The target is a large polyvalent protein associated domain-containing protein from Streptomyces, possibly just one domain of it. The site is mostly helical, with nonpolar side chains bordered by charged ones, and the binder is an 85-residue miniprotein. All structures and changes in binding here come from computation, not measurement.

Target sequence: MFEIRVVCSPTEAPEITKALEETFTTGPVRRYATRDGERVRLYVTAEQQPSHWPAPETAYATAPSVISEIGWTARGVRDCLHGIHVREFWLRKAALLDRVALTDDDPVSSDAATLAVEAARRLMDIDQTAGLGPNGYADGPYTPDHPDSIRDPRGYVRQEYAVWKRHH

Starting binder: MSEELFKKFQELLEKFKEELEEDDPDLRDKLSFSYSDGTYTFRLGDMTLEFTEDEFEELAENPTEKNFIKVFAKLLANGDNFIIR

Backbone model:
């Protein structure tokens, strides 16, 4: 549990308040004008939201080794560029990059984490474009356009990989 | 010095090739790591990633298996941009 204090313009405050409430489990956001009236102060008690994504240990429990997945991804580049197995390629690439990032000393802000987010967003774009077909693209409970998926694309990948792996 | 780092990564490359041969022997011969005229080049299949000396040293602070895998993660992330070139 921690306290967040923000000093911002009155025009920024509603968007900042919304972002805080969406990102954390918050108590009431308290707003005070500064003495000169040009800015506002926001105070809120906050804590991390519980994760509703599968844990990495669960999502990747039966995944092939990282080196094996590197090889598979490298083989699949040409097929993906020709429109063959496009969703599977991006799902497994994003999962691979997520797994690499999770072993980093900085699993959230590393270069690997940045690449994992980019691949995850590419998968989400594919799933958004494909829609919900009879084959169950985006089979997890959180769709690619869900706010929680947008906020945590790597969590979306873990959800989709866990479901995909059960059938493959 | 990048020469010592380069040699250590060559050793890790051979270890990686051995593991990859177990899963995909065709890909083993398409994996290389070389240096020429100020540029380090990694190849994996049709993918190529080039680093300056400074970029490589920053990326691979220590010649560990973990840091070697990070190089391939970066290569994979850039691969779809590479093929046009």
């Amino acid at each position: 549990m921690f306290e967040i204090r923000v000093v911002c313009s009155p025009t920024e405050a509603p968007e900042i308040t919304k972002a805080l409430e969406e990102t954390f489990t918050t108590g009431p956001v308290r707003r005070y004008a500064t003495r000169d009236g040009e800015r506002v102060r926001l105070y809120v008690t906050a804590e991390q939201q519980p994760s509703h994504w599968p844990a990495p240990e669960t999502a990747y429990a039966t995944a092939p080794s990282v080196i094996s997945e590197i090889g598979w991804t490298a083989r699949g580049v040409r097929d993906c560029l020709h429109g063959i197995h496009v969703r599977e390629f991006w799902l497994r690439k994003a999962a691979l990059l997520d797994r690499v990032a999770l072993t980093d000393d900085d699993p959230v802000s590393s270069d690997a984490a940045t690449l994992a987010v980019e691949a995850a967003r590419r998968l989400m774009d594919i799933d958004q474009t494909a829609g919900l077909g009879p084959n169950g693209y985006a089979d997890g409970p959180y769709t690619p356009d869900h706010p929680d998926s947008i906020r945590d694309p790597r969590g979306y990948v873990r959800q989709e990989y866990a479901v995909w792996k059960r059938h493959h | 010095m990048s020469e010592e780092l380069f040699k250590k990564f060559q050793e890790l490359l051979e270890k990686f090739k051995e593991e990859l041969e177990e899963d995909d022997p065709d890909l083993r011969d398409k994996l290389s790591f070389s240096y020429s005229d100020g540029t380090y080049t990694f190849r994996l299949g049709d993918m190529t990633l080039e680093f300056t000396e400074d970029e490589f040293e920053e990326l691979a602070e220590n010649p560990t298996e973990k840091n070697f895998i990070k190089v391939f993660a970066k290569l994979l992330a850039n691969g779809d941009n590479f093929i046009i070139r």

The binder initially lays its fourth helix against target I70, V100 and L115, while its first helix meets target I67. Each mutant is built on, and compared with, the current lead, meaning the best design so far. Substitutions are always in the binder.

## Mutant 1: Y35->E + L76->V + I84->D

Binder L76, in helix 4, rests against target I70, T73 and A74 and makes a backbone hydrogen bond to target K93. Binder Y35 and I84 have no lasting contact. Predicted binding is improved, and this becomes the current lead. V76 keeps all those partners except A74, D84 hydrogen-bonds through backbone to target R78, and E35 makes no contact. Binder A77 also gains target K93 and L97, so helix 4 may sit better, though no single substitution can be credited.

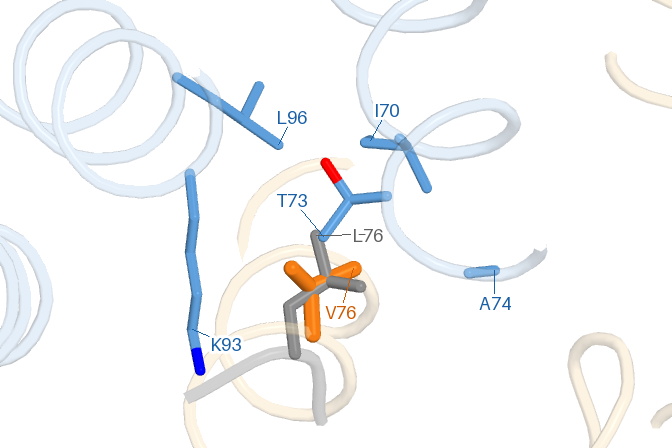
L76->V near target I70, T73, A74, K93 and L96, with the old side chain gray, the new one orange and target residues blue. Only one of the repeated predictions is pictured each time, with dashes for its possible hydrogen bonds; the discussion ignores those that don't recur across predictions.

## Mutant 2: T48->V

Binder T48, on strand 3, does not engage the target. The substitution is predicted to be harmless, and the lead stands. Valine makes no contact either, which probably explains the indifference.

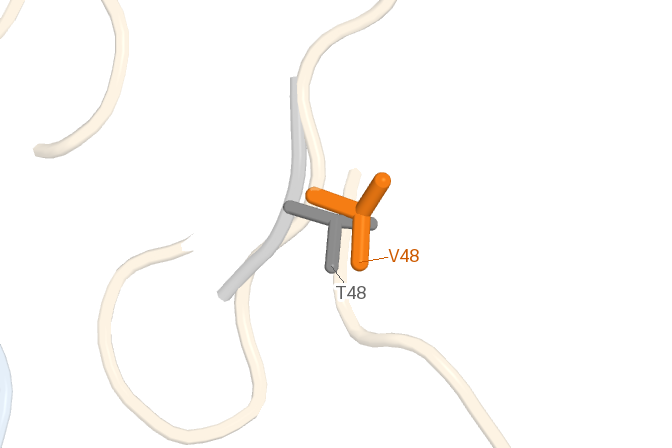
T48->V, with no target residue near enough to draw.

## Mutant 3: K74->T

In helix 4, binder K74 only grazes target L115. Predicted binding is essentially unchanged, so the lead stays. Threonine grazes the same leucine, suggesting that lysine's length and charge add little here.

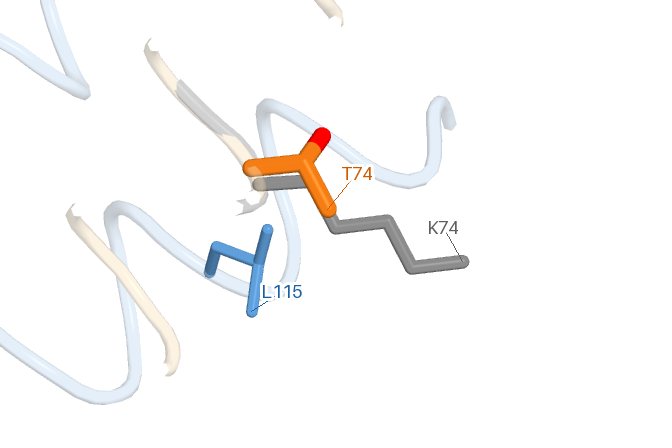
K74->T beside target L115.

## Mutant 4: L44->A + D46->G + I69->F

Binder L44 on strand 2 covers target A74, loop residue D46 forms a salt bridge with target R78, and I69 in helix 4 brushes target V66, I70 and V100. The combination is predicted to destabilize the complex and is dropped. A44 and G46 hardly reach target A74, while F69 lies against target V66 and I67. The ring may not make up for the lost packing and salt bridge.

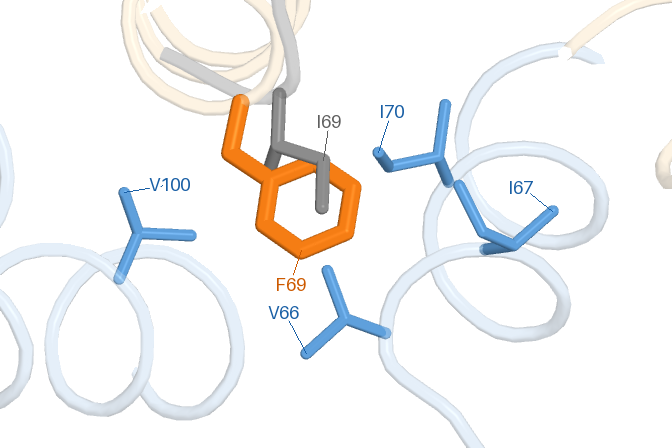
I69->F among target V66, I67, I70 and V100.

## Mutant 5: F16->R + V76->S

Binder F16 in helix 1 leans on target I67, and V76 on target I70 and T73. Predicted binding is sharply reduced, and the pair is discarded. No reliable bound arrangement emerges. Both substitutions put polar groups against nonpolar surface, so either could be responsible.

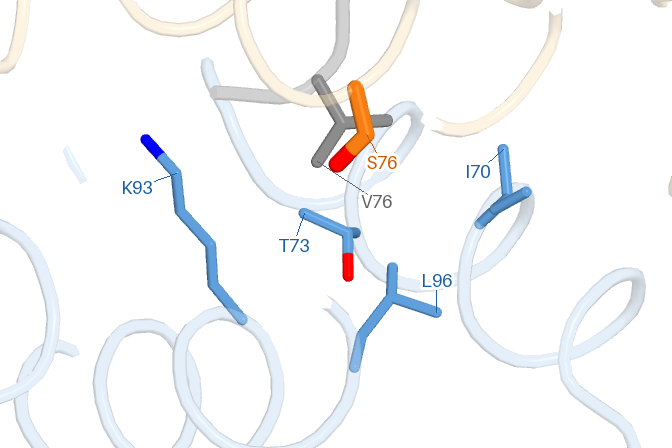
V76->S near target I70, T73, K93 and L96.

## Mutant 6: I69->A + V76->T + I83->A

Along helix 4, binder I69 lightly touches target V66, I70 and V100, V76 meets target I70 and T73, and I83 meets target V77. This set is predicted to be very harmful and is left behind. Its placement is too uncertain to read contacts from. Trimming two isoleucines and swapping a valine methyl for a hydroxyl plausibly removes too much hydrophobic surface.

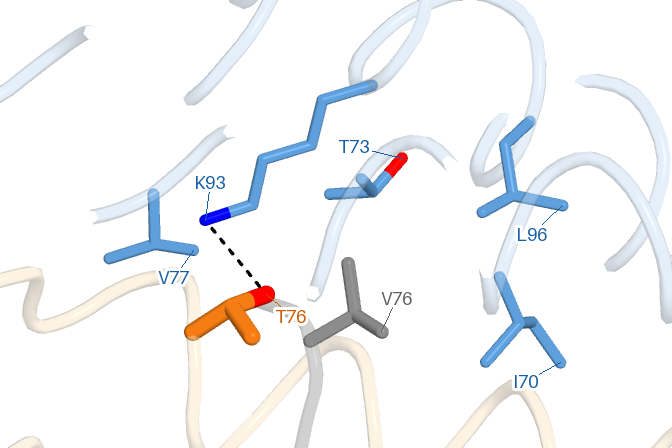
V76->T near target I70, T73, V77, K93 and L96.

## Mutant 7: A77->V

Binder A77 in helix 4 nestles against target L97 and L115, with a backbone hydrogen bond to target K93. Valine is predicted to destabilize the complex, so alanine stays. Both leucine contacts survive, but the hydrogen bond does not. The branched side chain may hold the helix away from the target.

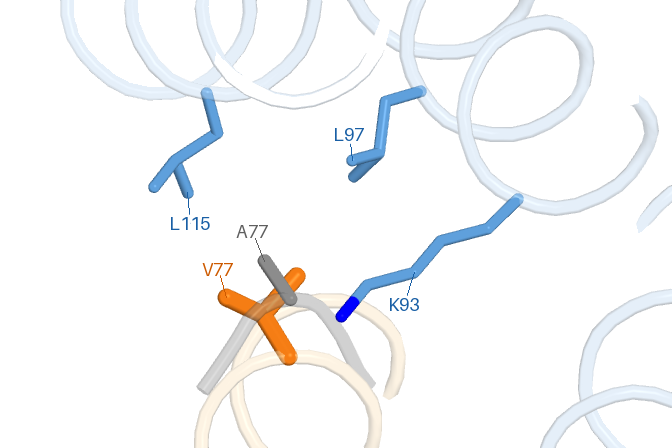
A77->V beside target K93, L97 and L115.

## Mutant 8: D46->L + F82->I

Binder D46 pairs with target R78, while F82 in helix 4 has no steady partner. Together the substitutions are predicted to stabilize the complex, giving a new lead. L46 lies against target V77 and R78, I82 reaches target L81, and binder D80 gains a salt bridge to target K93. Arginine has a nonpolar stem, so a leucine can plausibly partner it, and the combined new contacts seem to outweigh the lost charge pair.

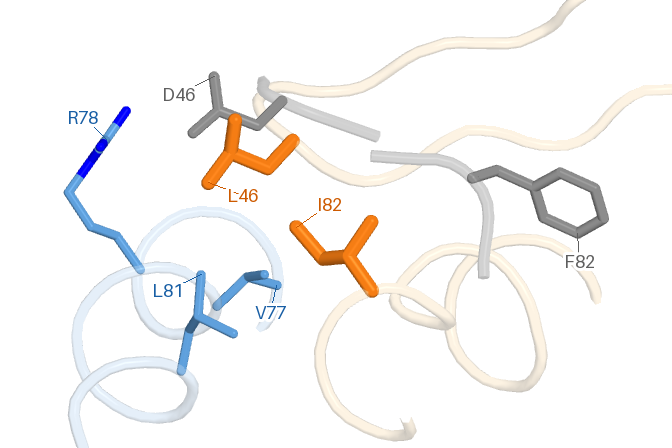
D46->L and F82->I with target V77, R78 and L81.

## Mutant 9: D24->P + I69->V + V76->S

Binder loop residue D24 forms a salt bridge with target R75, I69 touches target V100, and V76 sits among target I70, K93 and L96. Predicted binding falls steeply, and the lead is kept. The model finds no trustworthy pose. A polar residue at 76 is again a suspect, but proline also removes a charge and restricts the loop.

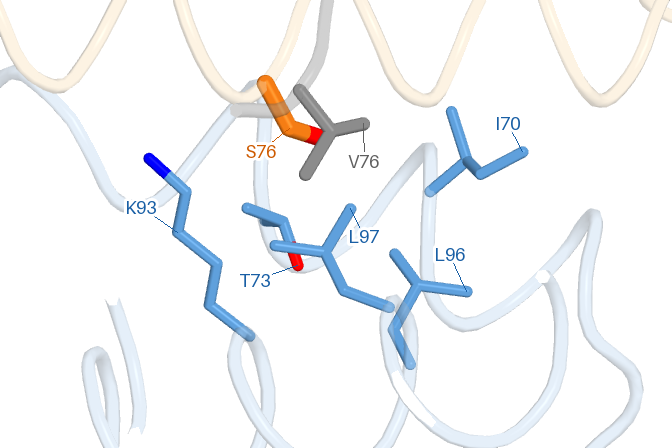
V76->S near target I70, T73, K93, L96 and L97.

## Mutant 10: K66->N + A77->F

Binder K66 in helix 4 pairs with target D105, and A77 contacts target K93, L97 and L115. The mutant is predicted to destabilize the complex severely and is set aside. There is no dependable structure to inspect. Since valine alone is unfavorable at 77, a ring probably crowds the site, and asparagine cannot keep the salt bridge.

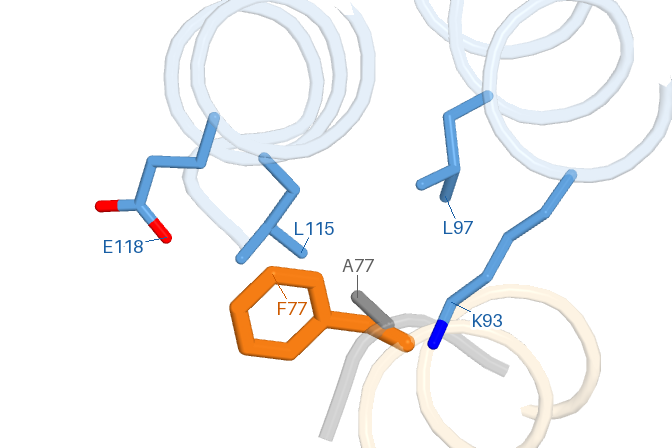
A77->F near target K93, L97, L115 and E118.

## Mutant 11: D24->V + D84->F

In the current lead, binder D24 and D84 form salt bridges with target R75 and R122, respectively. Replacing both is predicted to be harmful, so both stay. V24 settles on target S68 and G71, F84 on target L81, and binder D26 takes over R75. The new packing apparently does not repay the lost charges and the loss of binder L46's contact with target V77.

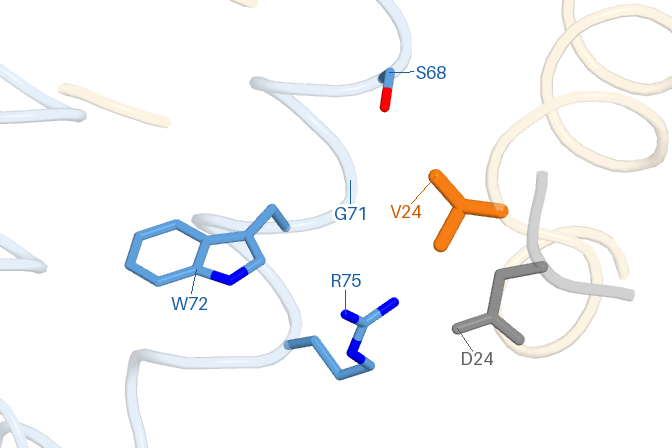
D24->V near target S68, G71, W72 and R75.

## Mutant 12: L46->E + A77->L

Binder L46 covers target V77 and R78, while binder A77 fits against target L97 and L115. Predicted binding is greatly reduced, and neither substitution is kept. No convincing complex forms in the model. Crowding at 77 would fit the earlier variants, although glutamate also gives up leucine's nonpolar surface.

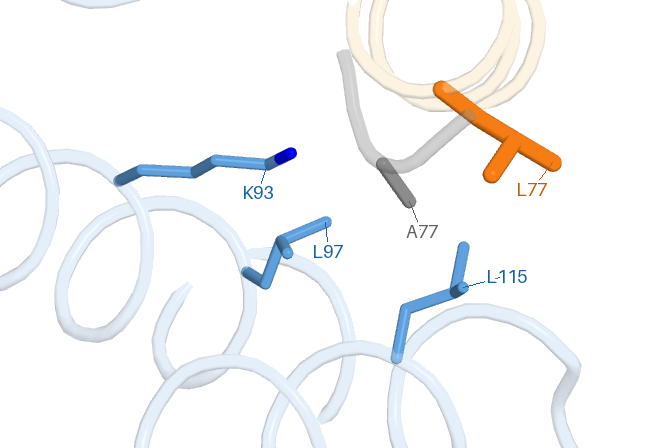
A77->L beside target K93, L97 and L115.

## Mutant 13: L5->K

Binder L5, early in helix 1, makes no persistent target contact. Lysine is predicted to be helpful and joins the lead. It makes no steady contact either, so the interface does not explain the gain.

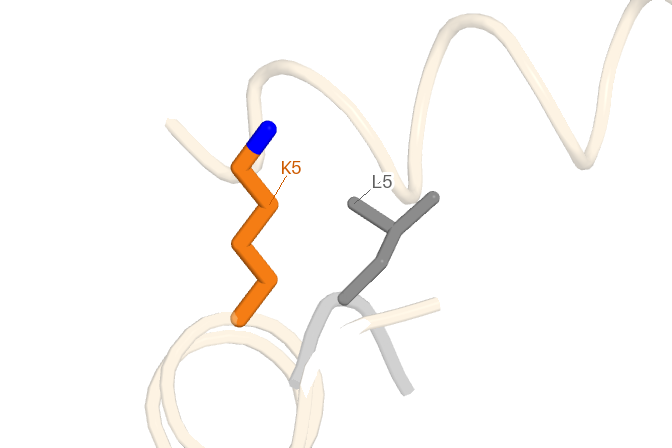
L5->K, with the old binder laid onto the new pose and no target residue close enough to draw.

## Mutant 14: F16->Y + L20->I + L46->I

Binder F16 and L20 in helix 1 both press on target I67, and L46 on target V77 and R78. These substitutions are predicted to be strongly harmful, leaving the lead as it is. Y16 and I20 still reach I67, but I46 loses R78, and binder I83 loses target V77 and C80. Exact side-chain shape may matter, though these shifts only partly explain so large a drop.

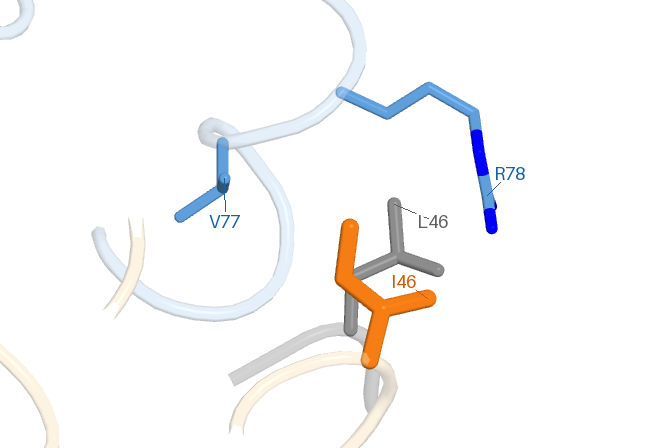
L46->I beside target V77 and R78.

## Mutant 15: L27->E + A73->S

Binder L27 in helix 2 lies on target G71 and R75, and A73 in helix 4 on target V100. Predicted binding is reduced, so the pair is dropped. S73 keeps its contact, but E27 has none. Binder D23 also loses its hydrogen bond to target S68, and D24 its salt bridge to target R75. Leucine may help hold this polar edge in place.

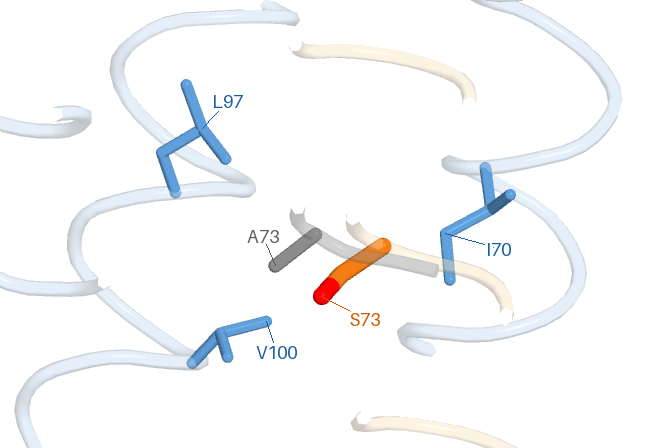
A73->S near target I70, L97 and V100.

## Mutant 16: E19->L + I69->Y

Binder E19 in helix 1 rests on target I67, and I69 on target V100. The pair is predicted to destabilize the complex and is not retained. L19 scarcely reaches I67, Y69 contacts I67 instead of V100, and binder K66 loses its hydrogen bond to the target T103 backbone. As with phenylalanine, a ring at 69 may fit poorly.

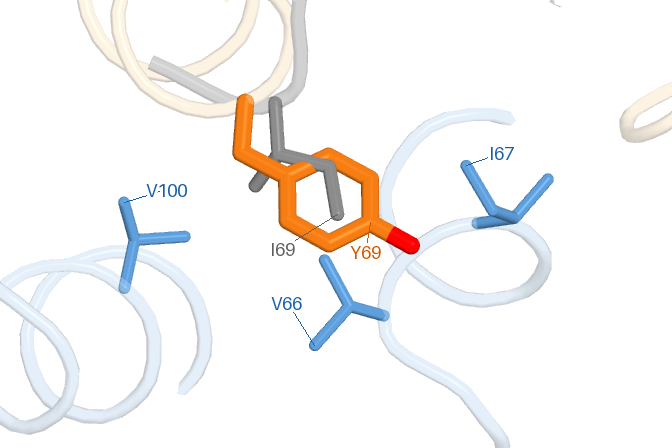
I69->Y among target V66, I67 and V100.

## Mutant 17: A73->E + N78->H

In helix 4, binder A73 touches target V100, and N78 skims target L115. Predicted binding is reduced, and the lead holds. H78 packs against L115, while E73 reaches target L97, V100, A112 and L115 but comes close to target D111. Charge repulsion and a carboxylate among nonpolar residues likely outweigh the added contacts.

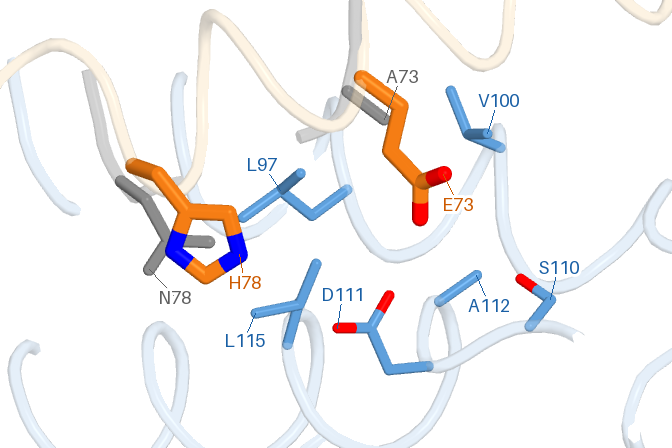
A73->E and N78->H with target L97, V100, S110, D111, A112 and L115.

## Mutant 18: G79->S + I83->L

Also in helix 4, binder G79 has no stable contact, while I83 meets target V77, C80, L81 and F89. The pair is predicted to stabilize the complex and becomes the lead. S79 hydrogen-bonds to target K93, as binder V76's backbone bond to it is lost, and L83 trades target V77 for W90. Either the new polar contact or a better fit against the aromatics could account for the gain.

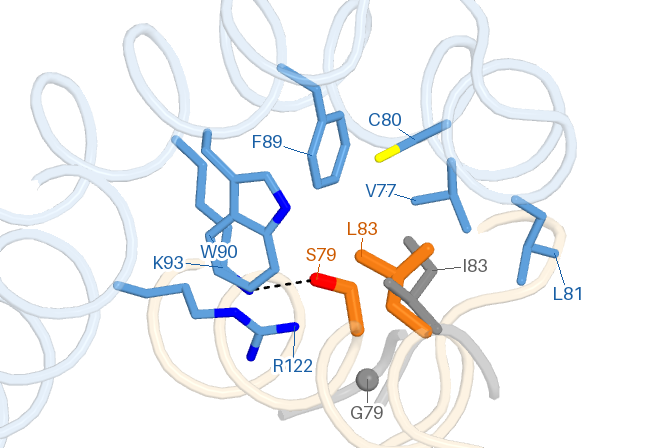
I83->L and G79->S with target V77, C80, L81, F89, W90, K93 and R122.

## What the target wants

The best design overall is mutant 18, with predicted binding much improved over the start and a confidently modelled interface. It carries L5->K + Y35->E + D46->L + L76->V + G79->S + F82->I + I83->L + I84->D.

Final binder: MSEEKFKKFQELLEKFKEELEEDDPDLRDKLSFSESDGTYTFRLGLMTLEFTEDEFEELAENPTEKNFIKVFAKLVANSDNILDR

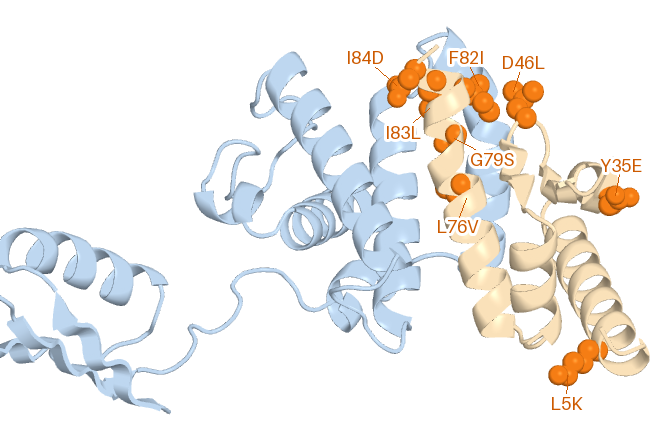
The final complex, target pale blue and binder pale orange, with side chains that differ from the start as orange spheres.

The predictions favor a nonpolar face on binder helix 4: I69 against target V66, I67 and V100, V76 against target I70 and L96, and I82 and L83 around target L81. Binder positions 73 and 77 appear best as alanine, close against target V100 and L115. Outside that helix, the favored residues are binder F16 and L20 on target I67, L27 on target G71 and R75, and L46 on target V77 and R78.

Around this core, the favored design pairs binder D24 with target R75, K66 with target D105, D84 with target R122, and both S79 and D80 with target K93. Binder positions 48 and 74 tolerate the substitutions tried.

The predictions argue against enlarging binder 77, putting polar residues at 76 or rings at 69, and placing an acid at 73 near target D111. Only the first of these rests on a single-substitution mutant; the others are inferred from combinations.